Scientist: An arginine stands amid the hydrophobic side chains of this site. The target is a two-component system response regulator from the Bacteroidota/Chlorobiota group.

Target: MPFRKKKVLIIEDEDSVRLVNARAVSFAGFEAITAQSAEEGLALALREPVRLILLDIMMPGKSGFEMLRELHASPATRDIPVVVLSALSSASDQETARLNGASAFLVKPVGVKELQAVLKKHLGASMESDASG

Starting minibinder: MTREERIEIERKRINRFPIRYLEIGPEVIELWAAKQGLSEEEKEAELALVERLAKADYERKLRAL

In silico complex, binder last:
């Protein structure tokens, strides 16, 4: 079996941001898969071996934090690290994200090196470990 | 928080985001394109696509306020 890149799921409704985030994930050596909504993201996470979720919250609040809670509550996604990307940077927003299950919180815009560091920290090497082959 | 306050927060975010995005997004595309071995023409097409999408996203968000 050939080695495969670890998959990073990007959930982001803005087309430009979703594209740039996918390119940054690819530059970091991982495979980017994308969703425009929480519903699409959850469906992908059930069908693909997702190792980390980048959740781009346009407006931190009820809907964004509700999605964090849904991901944390579902057995399919509960153990997948979620990194929240947000334009808002208050300590209250960061703590709310942490309390709702986020593994990290990054303030947009996120540079490629900062994203790469966070991905490597949570996932290690970019390739799936295939112990027998 | 009142509805008016929520709308104002979102408006400020939208107005700030396109400017900052234009500063950071091109750097990502440049680095990614170089690593992929893209030609200059292919890289410029990607940069133009990002700019077009960013403008459309910005206008869509403004219309929603």
């Amino acid at each position: 079996m050939p080695f495969r890149k670890k998959k990073v799921l990007i959930i982001e409704d803005e087309d430009s941001v979703r594209l740039v985030n996918a390119r940054a994930v690819s530059f970091a050596g991982f495979e980017a898969i994308t969703a425009q909504s929480a519903e699409e993201g959850l469906a992908l996470a059930l069908r693909e071996p997702v190792r980390l979720i980048l959740l781009d919250i346009m407006m931190p609040g009820k809907s964004g934090f509700e999605m964090l809670r849904e991901l944390h509550a579902s057995p399919a996604t509960r153990d997948i690290p979620v990194v929240v990307l947000s334009a808002l940077s208050s300590a209250s927003d960061q703590e709310t994200a942490r309390l709702n299950g986020a593994s990290a919180f990054l303030v947009k815009p996120v540079g490629v090196k900062e994203l790469q560091a966070v991905l490597k920290k949570h996932l290690g090497a970019s390739m799936e470990s295939d112990a027998s082959g | 928080m009142t509805r008016e306050e929520r709308i104002e927060i979102e408006r400020k975010r939208i107005n700030r985001f396109p400017i900052r995005y234009l500063e950071i997004g091109p750097e990502v595309i440049e680095l990614w394109a170089a690593k992929q071995g893209l030609s200059e023409e292919e890289k410029e097409a990607e940069l133009a696509l990002v700019e077009r999408l960013a403008k459309a996203d910005y206008e869509r968000k403004l219309r929603a306020l």

Colleague: That is the target's R23, which forms a salt bridge with binder E46. The binder's first helix covers target V17, V20, F27 and P109, while its second lies along E14, D15, S16 and L19. All structures and binding effects here are computed, not measured. Each trial is compared with the baseline, the best design so far.

Scientist: I claim R to M at position 20 makes a better binder. Agree?

Colleague: Disagree; predicted binding is far worse. Methionine still rests on target P109 but loses arginine's hydrogen bond to the K108 backbone, suggesting that hydrophobic contact alone is insufficient here.

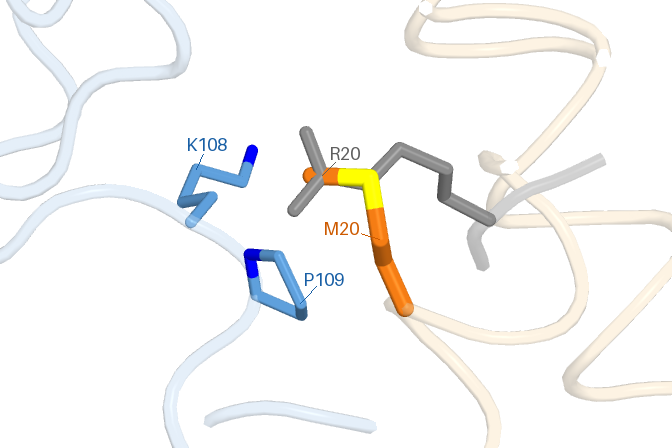
R to M at position 20 beside target K108 and P109, with the old side chain gray, the new orange and the target blue. These views use one predicted model apiece and draw its polar contacts as dashes; the text follows the consensus of the predictions, so the two can differ.

Scientist: Does P to Y at position 18 strengthen or weaken the complex?

Colleague: It strengthens the modelled complex and becomes the baseline. Neither residue holds a steady target contact, and binder K61 loses its salt bridge to target D13, so contacts don't explain the gain. Removing proline may steady the helix.

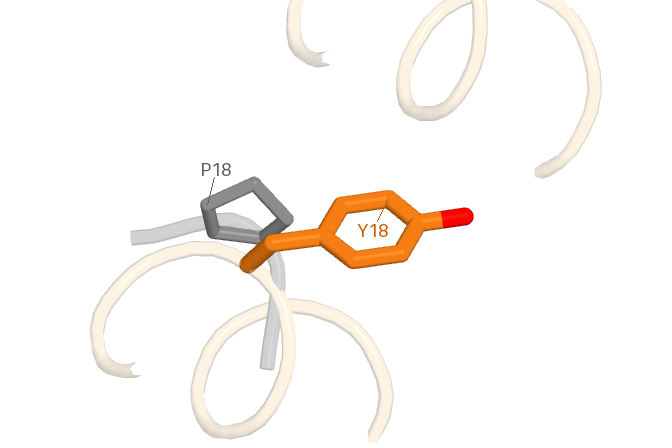
P to Y at position 18, with no target residue close enough to draw.

Scientist: A labmate thinks I to L at position 24 binds more poorly. True?

Colleague: No, predicted binding is comparable. Both hydrophobic isomers lie against target P109.

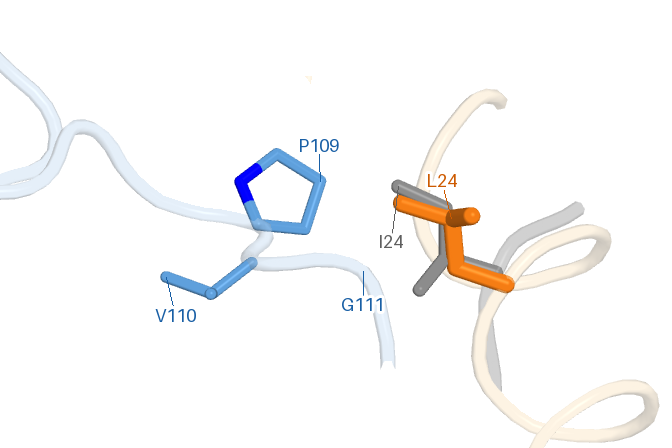
I to L at position 24, near target P109, V110 and G111.

Scientist: Would W to Y at position 32 loosen the hold?

Colleague: No, the predicted hold is unchanged. Tyrosine still covers target R23 and S26, so tryptophan's lost hydrogen bond to S26 seems dispensable.

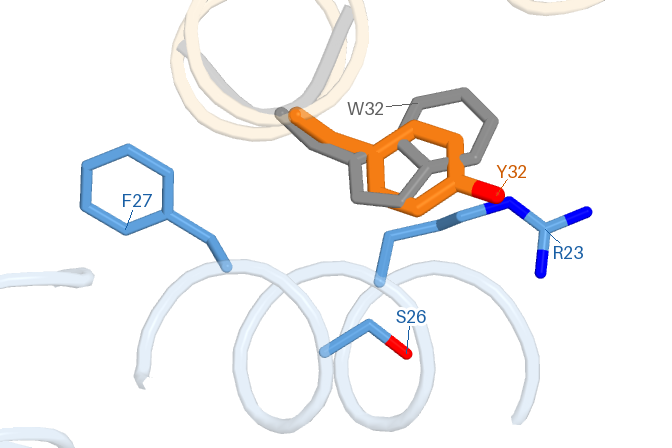
W to Y at position 32, near target R23, S26 and F27.

Scientist: How does K to N at position 35 alter recognition?

Colleague: Predicted recognition is unchanged. The shorter asparagine gives up a hydrogen bond to the backbone of target F27 but still touches that residue.

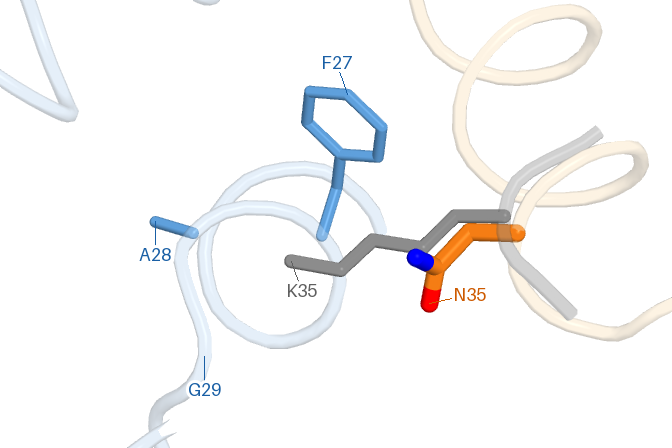
K to N at position 35, near target F27, A28 and G29.

Scientist: Suppose I call I to D at position 24, with K to Y at position 35, an improvement.

Colleague: I disagree; predicted binding is far worse. Tyrosine touches target F27 without the backbone hydrogen bond, a loss asparagine tolerated. I suspect the aspartate, which puts a charge against nonpolar target P109, though the pairing prevents certainty.

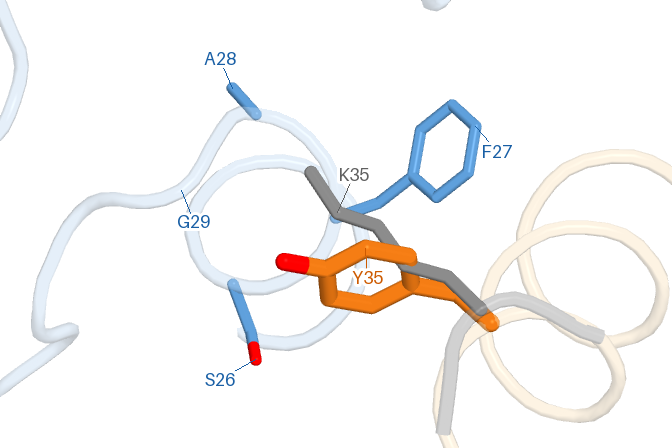
K to Y at position 35, near target S26, F27, A28 and G29.

Scientist: Do F to L at position 17 and K to R at position 35 strengthen or weaken the complex?

Colleague: Neither, in the predictions. Phenylalanine lies against target V17, K108 and P109, whereas leucine only grazes A87 and K108. Arginine preserves lysine's contacts with target F27. The reduced packing shows no net cost.

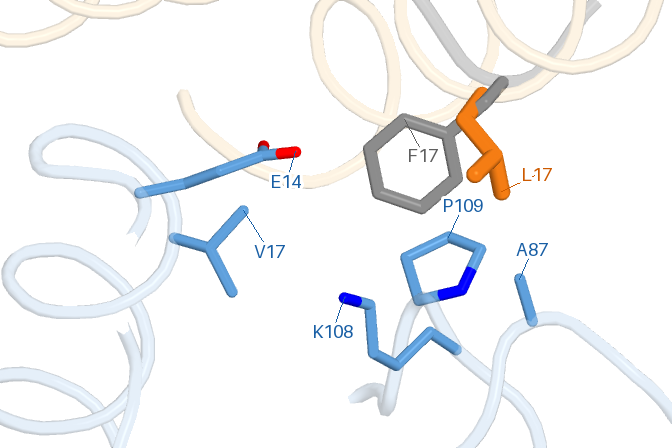
F to L at position 17, near target V17, A87, K108 and P109.

Scientist: Is my labmate right that K to R at position 61 weakens binding?

Colleague: No, computed binding is comparable. Either positive side chain forms a salt bridge with target E14.

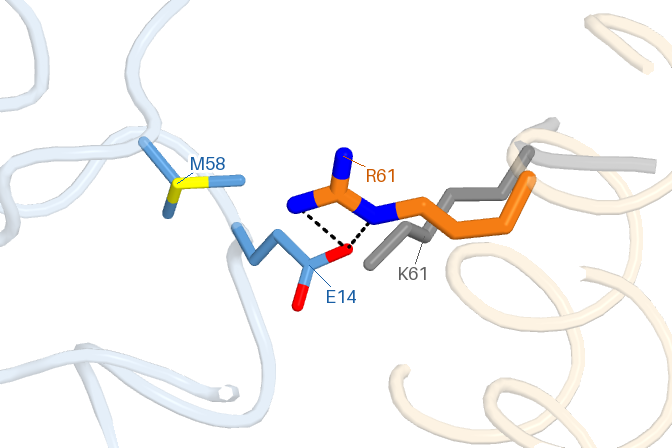
K to R at position 61, near target E14 and M58.

Scientist: Would P to R at position 26, with W to Y at position 32, loosen the hold?

Colleague: No, the predicted hold tightens, and both mutations enter the baseline. Position 26 has no steady target contact before or after, and tyrosine again loses the bond to target S26. Since tyrosine alone was neutral, replacing proline probably helps, perhaps through helix stability; contacts don't explain it.

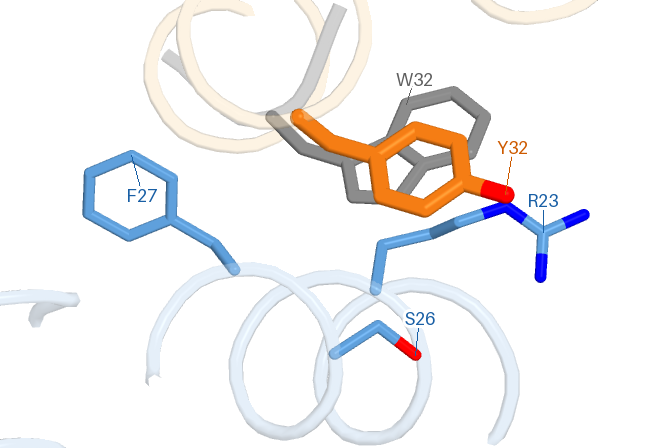
W to Y at position 32, near target R23, S26 and F27.

Scientist: How does Y to L at position 21 alter recognition?

Colleague: Predicted recognition improves, giving a new baseline. Leucine keeps target V17, V20 and P109 and adds S16, while binder F17 regains target V17 and binder D57 regains its bond to the D15 backbone. This largely nonpolar patch may prefer a side chain without a hydroxyl.

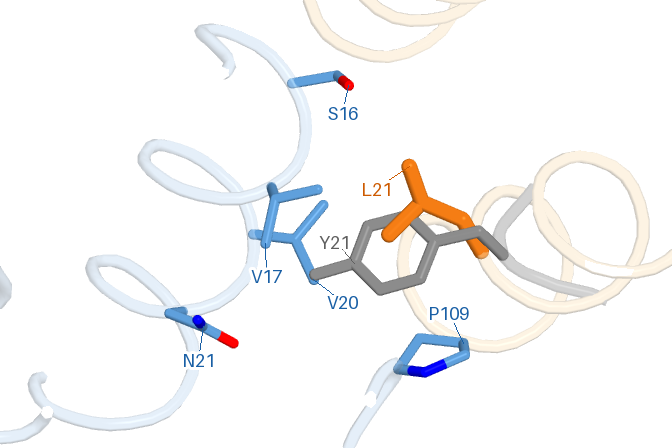
Y to L at position 21, near target S16, V17, V20 and P109.

Scientist: I claim Y to H at position 32 binds better. Agree?

Colleague: Disagree; the prediction is about equal. The smaller ring loses target S26 but stays against R23, which may be enough.

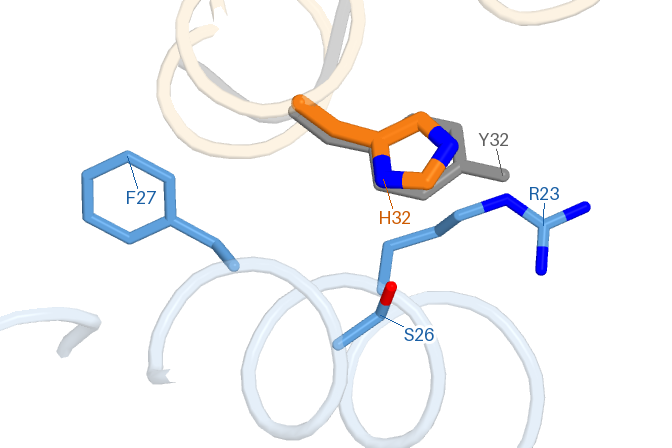
Y to H at position 32, near target R23, S26 and F27.

Scientist: Does L to F at position 21 strengthen or weaken the complex?

Colleague: Neither, as modelled. Phenylalanine meets the same target residues as leucine. A ring evidently fits, which points to the hydroxyl as tyrosine's drawback.

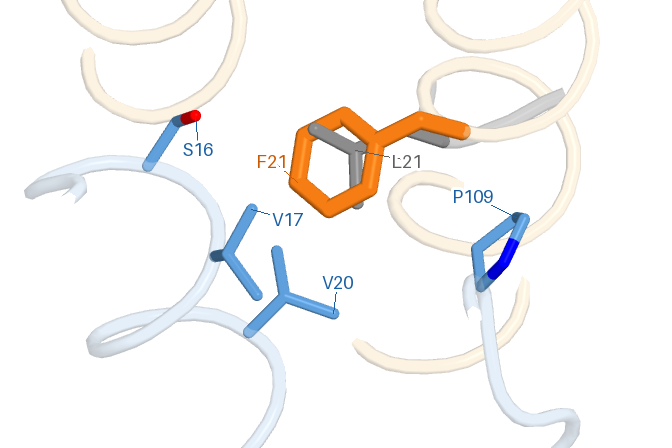
L to F at position 21, near target S16, V17, V20 and P109.

Scientist: My labmate expects poorer binding from Y to W at position 32 with E to Q at position 51. Your opinion?

Colleague: Predicted binding is comparable. Tryptophan restores the hydrogen bond to target S26 and reaches F27, without evident benefit. Neither residue at position 51 steadily touches the target.

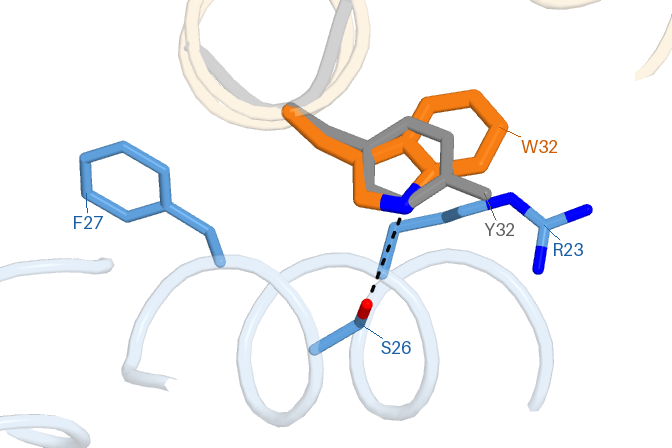
Y to W at position 32, near target R23, S26 and F27.

Scientist: Would G to L at position 25, with E to F at position 27, loosen the hold?

Colleague: Yes, the predicted hold loosens greatly. Leucine presses on target V20, which glycine only brushed, and phenylalanine replaces glutamate against target V112. Binder L21, I24 and L31 lose contact with target S16, V110 and V112, respectively. Added bulk may push the helix away, but neither mutation can be blamed alone.

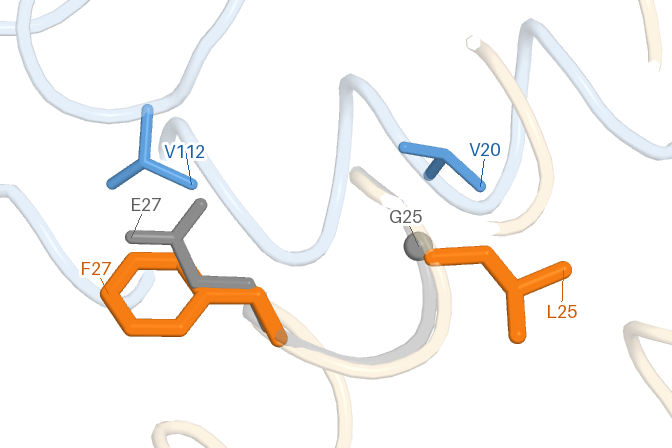
G to L at position 25 and E to F at position 27, near target V20 and V112.

Scientist: How does R to Y at position 13 alter recognition?

Colleague: Predicted recognition is unchanged. Arginine skims target A87 and L88; tyrosine settles against both and hydrogen-bonds to the A87 backbone. Losses elsewhere, including binder Y18's bond to target E14, may offset that.

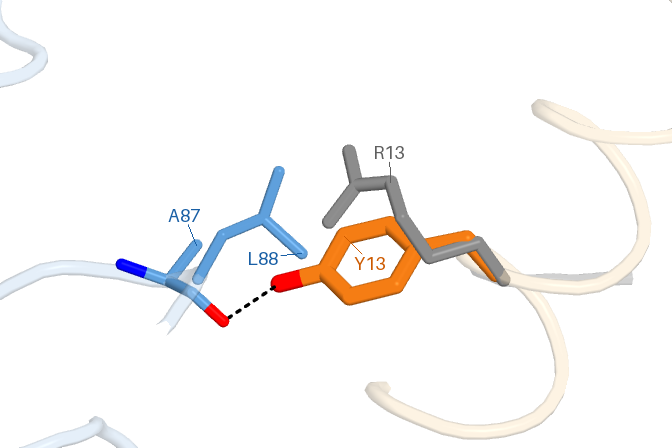
R to Y at position 13, near target A87 and L88.

Scientist: I claim L to A at position 21, with L to I at position 53, binds better. Agree?

Colleague: Disagree; predicted binding is worse. Alanine retains target P109 but cannot reach S16, V17 or V20, while isoleucine keeps leucine's contacts with target D15, S16 and L19. The gap at position 21 is the likelier cause, though it isn't isolated.

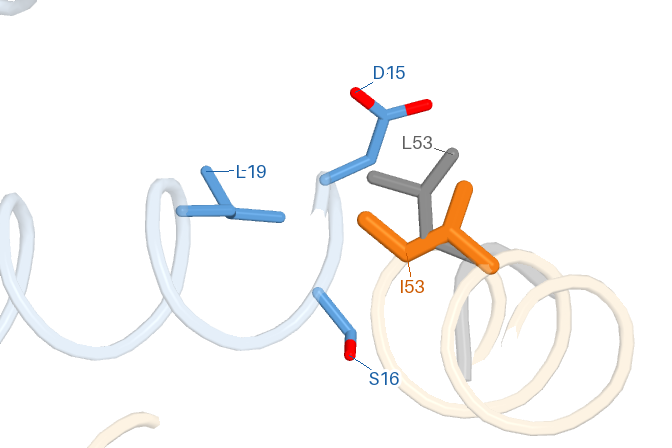
L to I at position 53, near target D15, S16 and L19.

Scientist: Does I to V at position 24 strengthen or weaken the complex?

Colleague: Neither, by prediction. Valine withdraws from target V110 and G111 but keeps P109, apparently the contact that matters more.

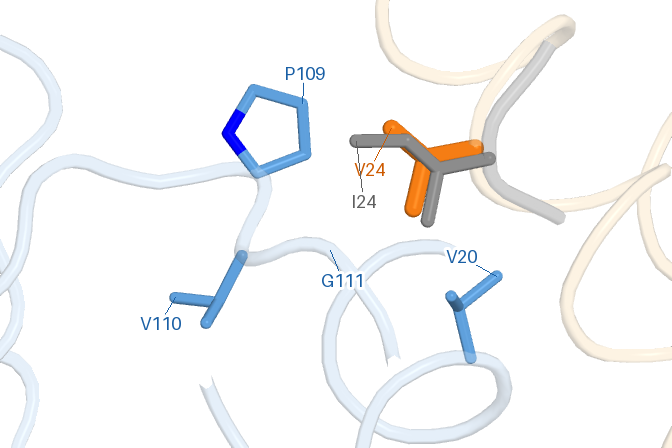
I to V at position 24, near target V20, P109, V110 and G111.

Scientist: Is my labmate right that I to F at position 24, with K to H at position 61, binds more poorly?

Colleague: Yes, predicted binding is worse. Phenylalanine leaves target P109 and G111 for V20, keeping V110, and binder F17 and L21 lose P109 too. Histidine replaces the salt bridge to target E14 with a hydrogen bond. Either the bulky ring or the lost charge could be responsible.

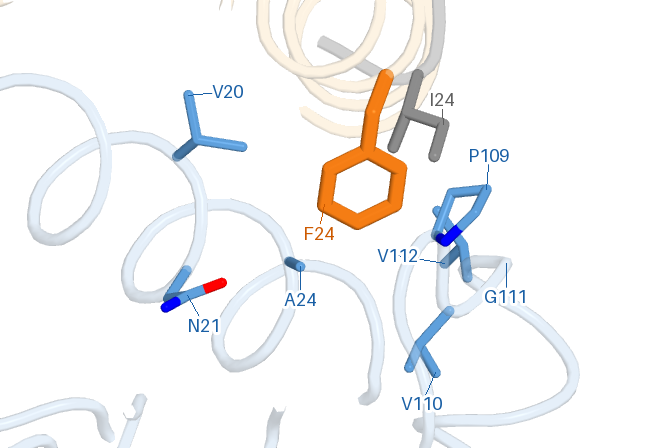
I to F at position 24, near target V20, P109, V110 and V112.

Scientist: Would L to A at position 31 loosen the hold?

Colleague: No, the predicted hold is unchanged. Alanine loses target V112 but still touches F27, so a long side chain seems unnecessary.

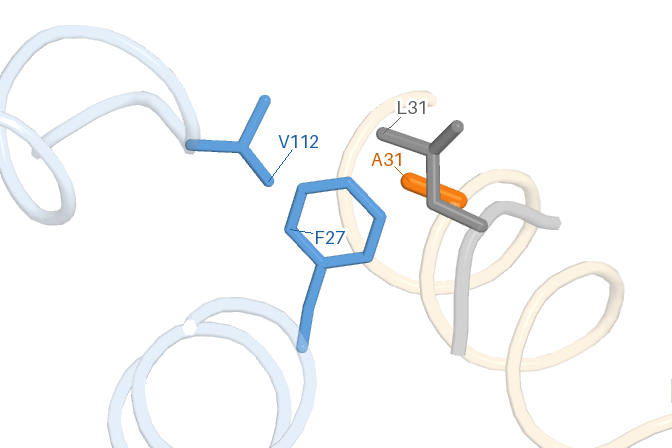
L to A at position 31, near target F27 and V112.

Scientist: Which design comes out best overall?

Colleague: The one carrying P to Y at position 18, Y to L at position 21, P to R at position 26 and W to Y at position 32. It is predicted to bind far better than the start, with a confidently modelled interface.

Final sequence: MTREERIEIERKRINRFYIRLLEIGREVIELYAAKQGLSEEEKEAELALVERLAKADYERKLRAL

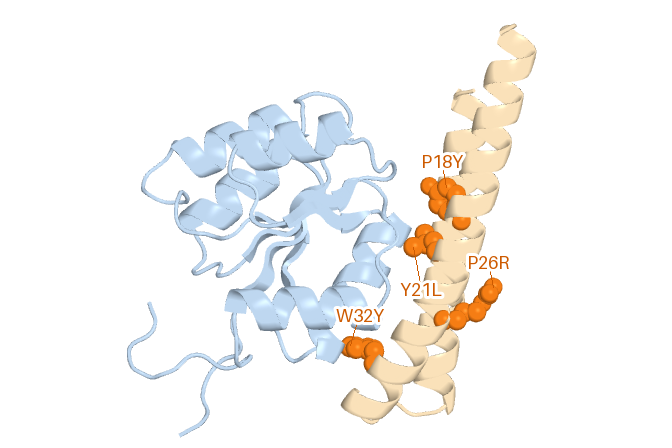
The final complex, with the target pale blue, the binder pale orange and side chains differing from the start as orange spheres.

Scientist: What does this target want from a binder?

Colleague: The predictions favor hydrophobic cover for target V17, V20 and P109: leucine or phenylalanine at binder position 21, and isoleucine, leucine or valine at 24. They favor arginine over methionine at 20, although its backbone hydrogen bond is absent from the final model. Lysine or arginine at 61 suits target E14. Binder E46 pairs with target R23 and binder D57 hydrogen-bonds to target D15 and S16, but neither is varied here. Positions 31, 32 and 35 are forgiving.

The predictions also favor replacing the prolines at 18 and 26. Treat aspartate or phenylalanine at 24, alanine at 21, and added bulk at 25 and 27 as things to avoid, remembering that each appears only alongside another mutation.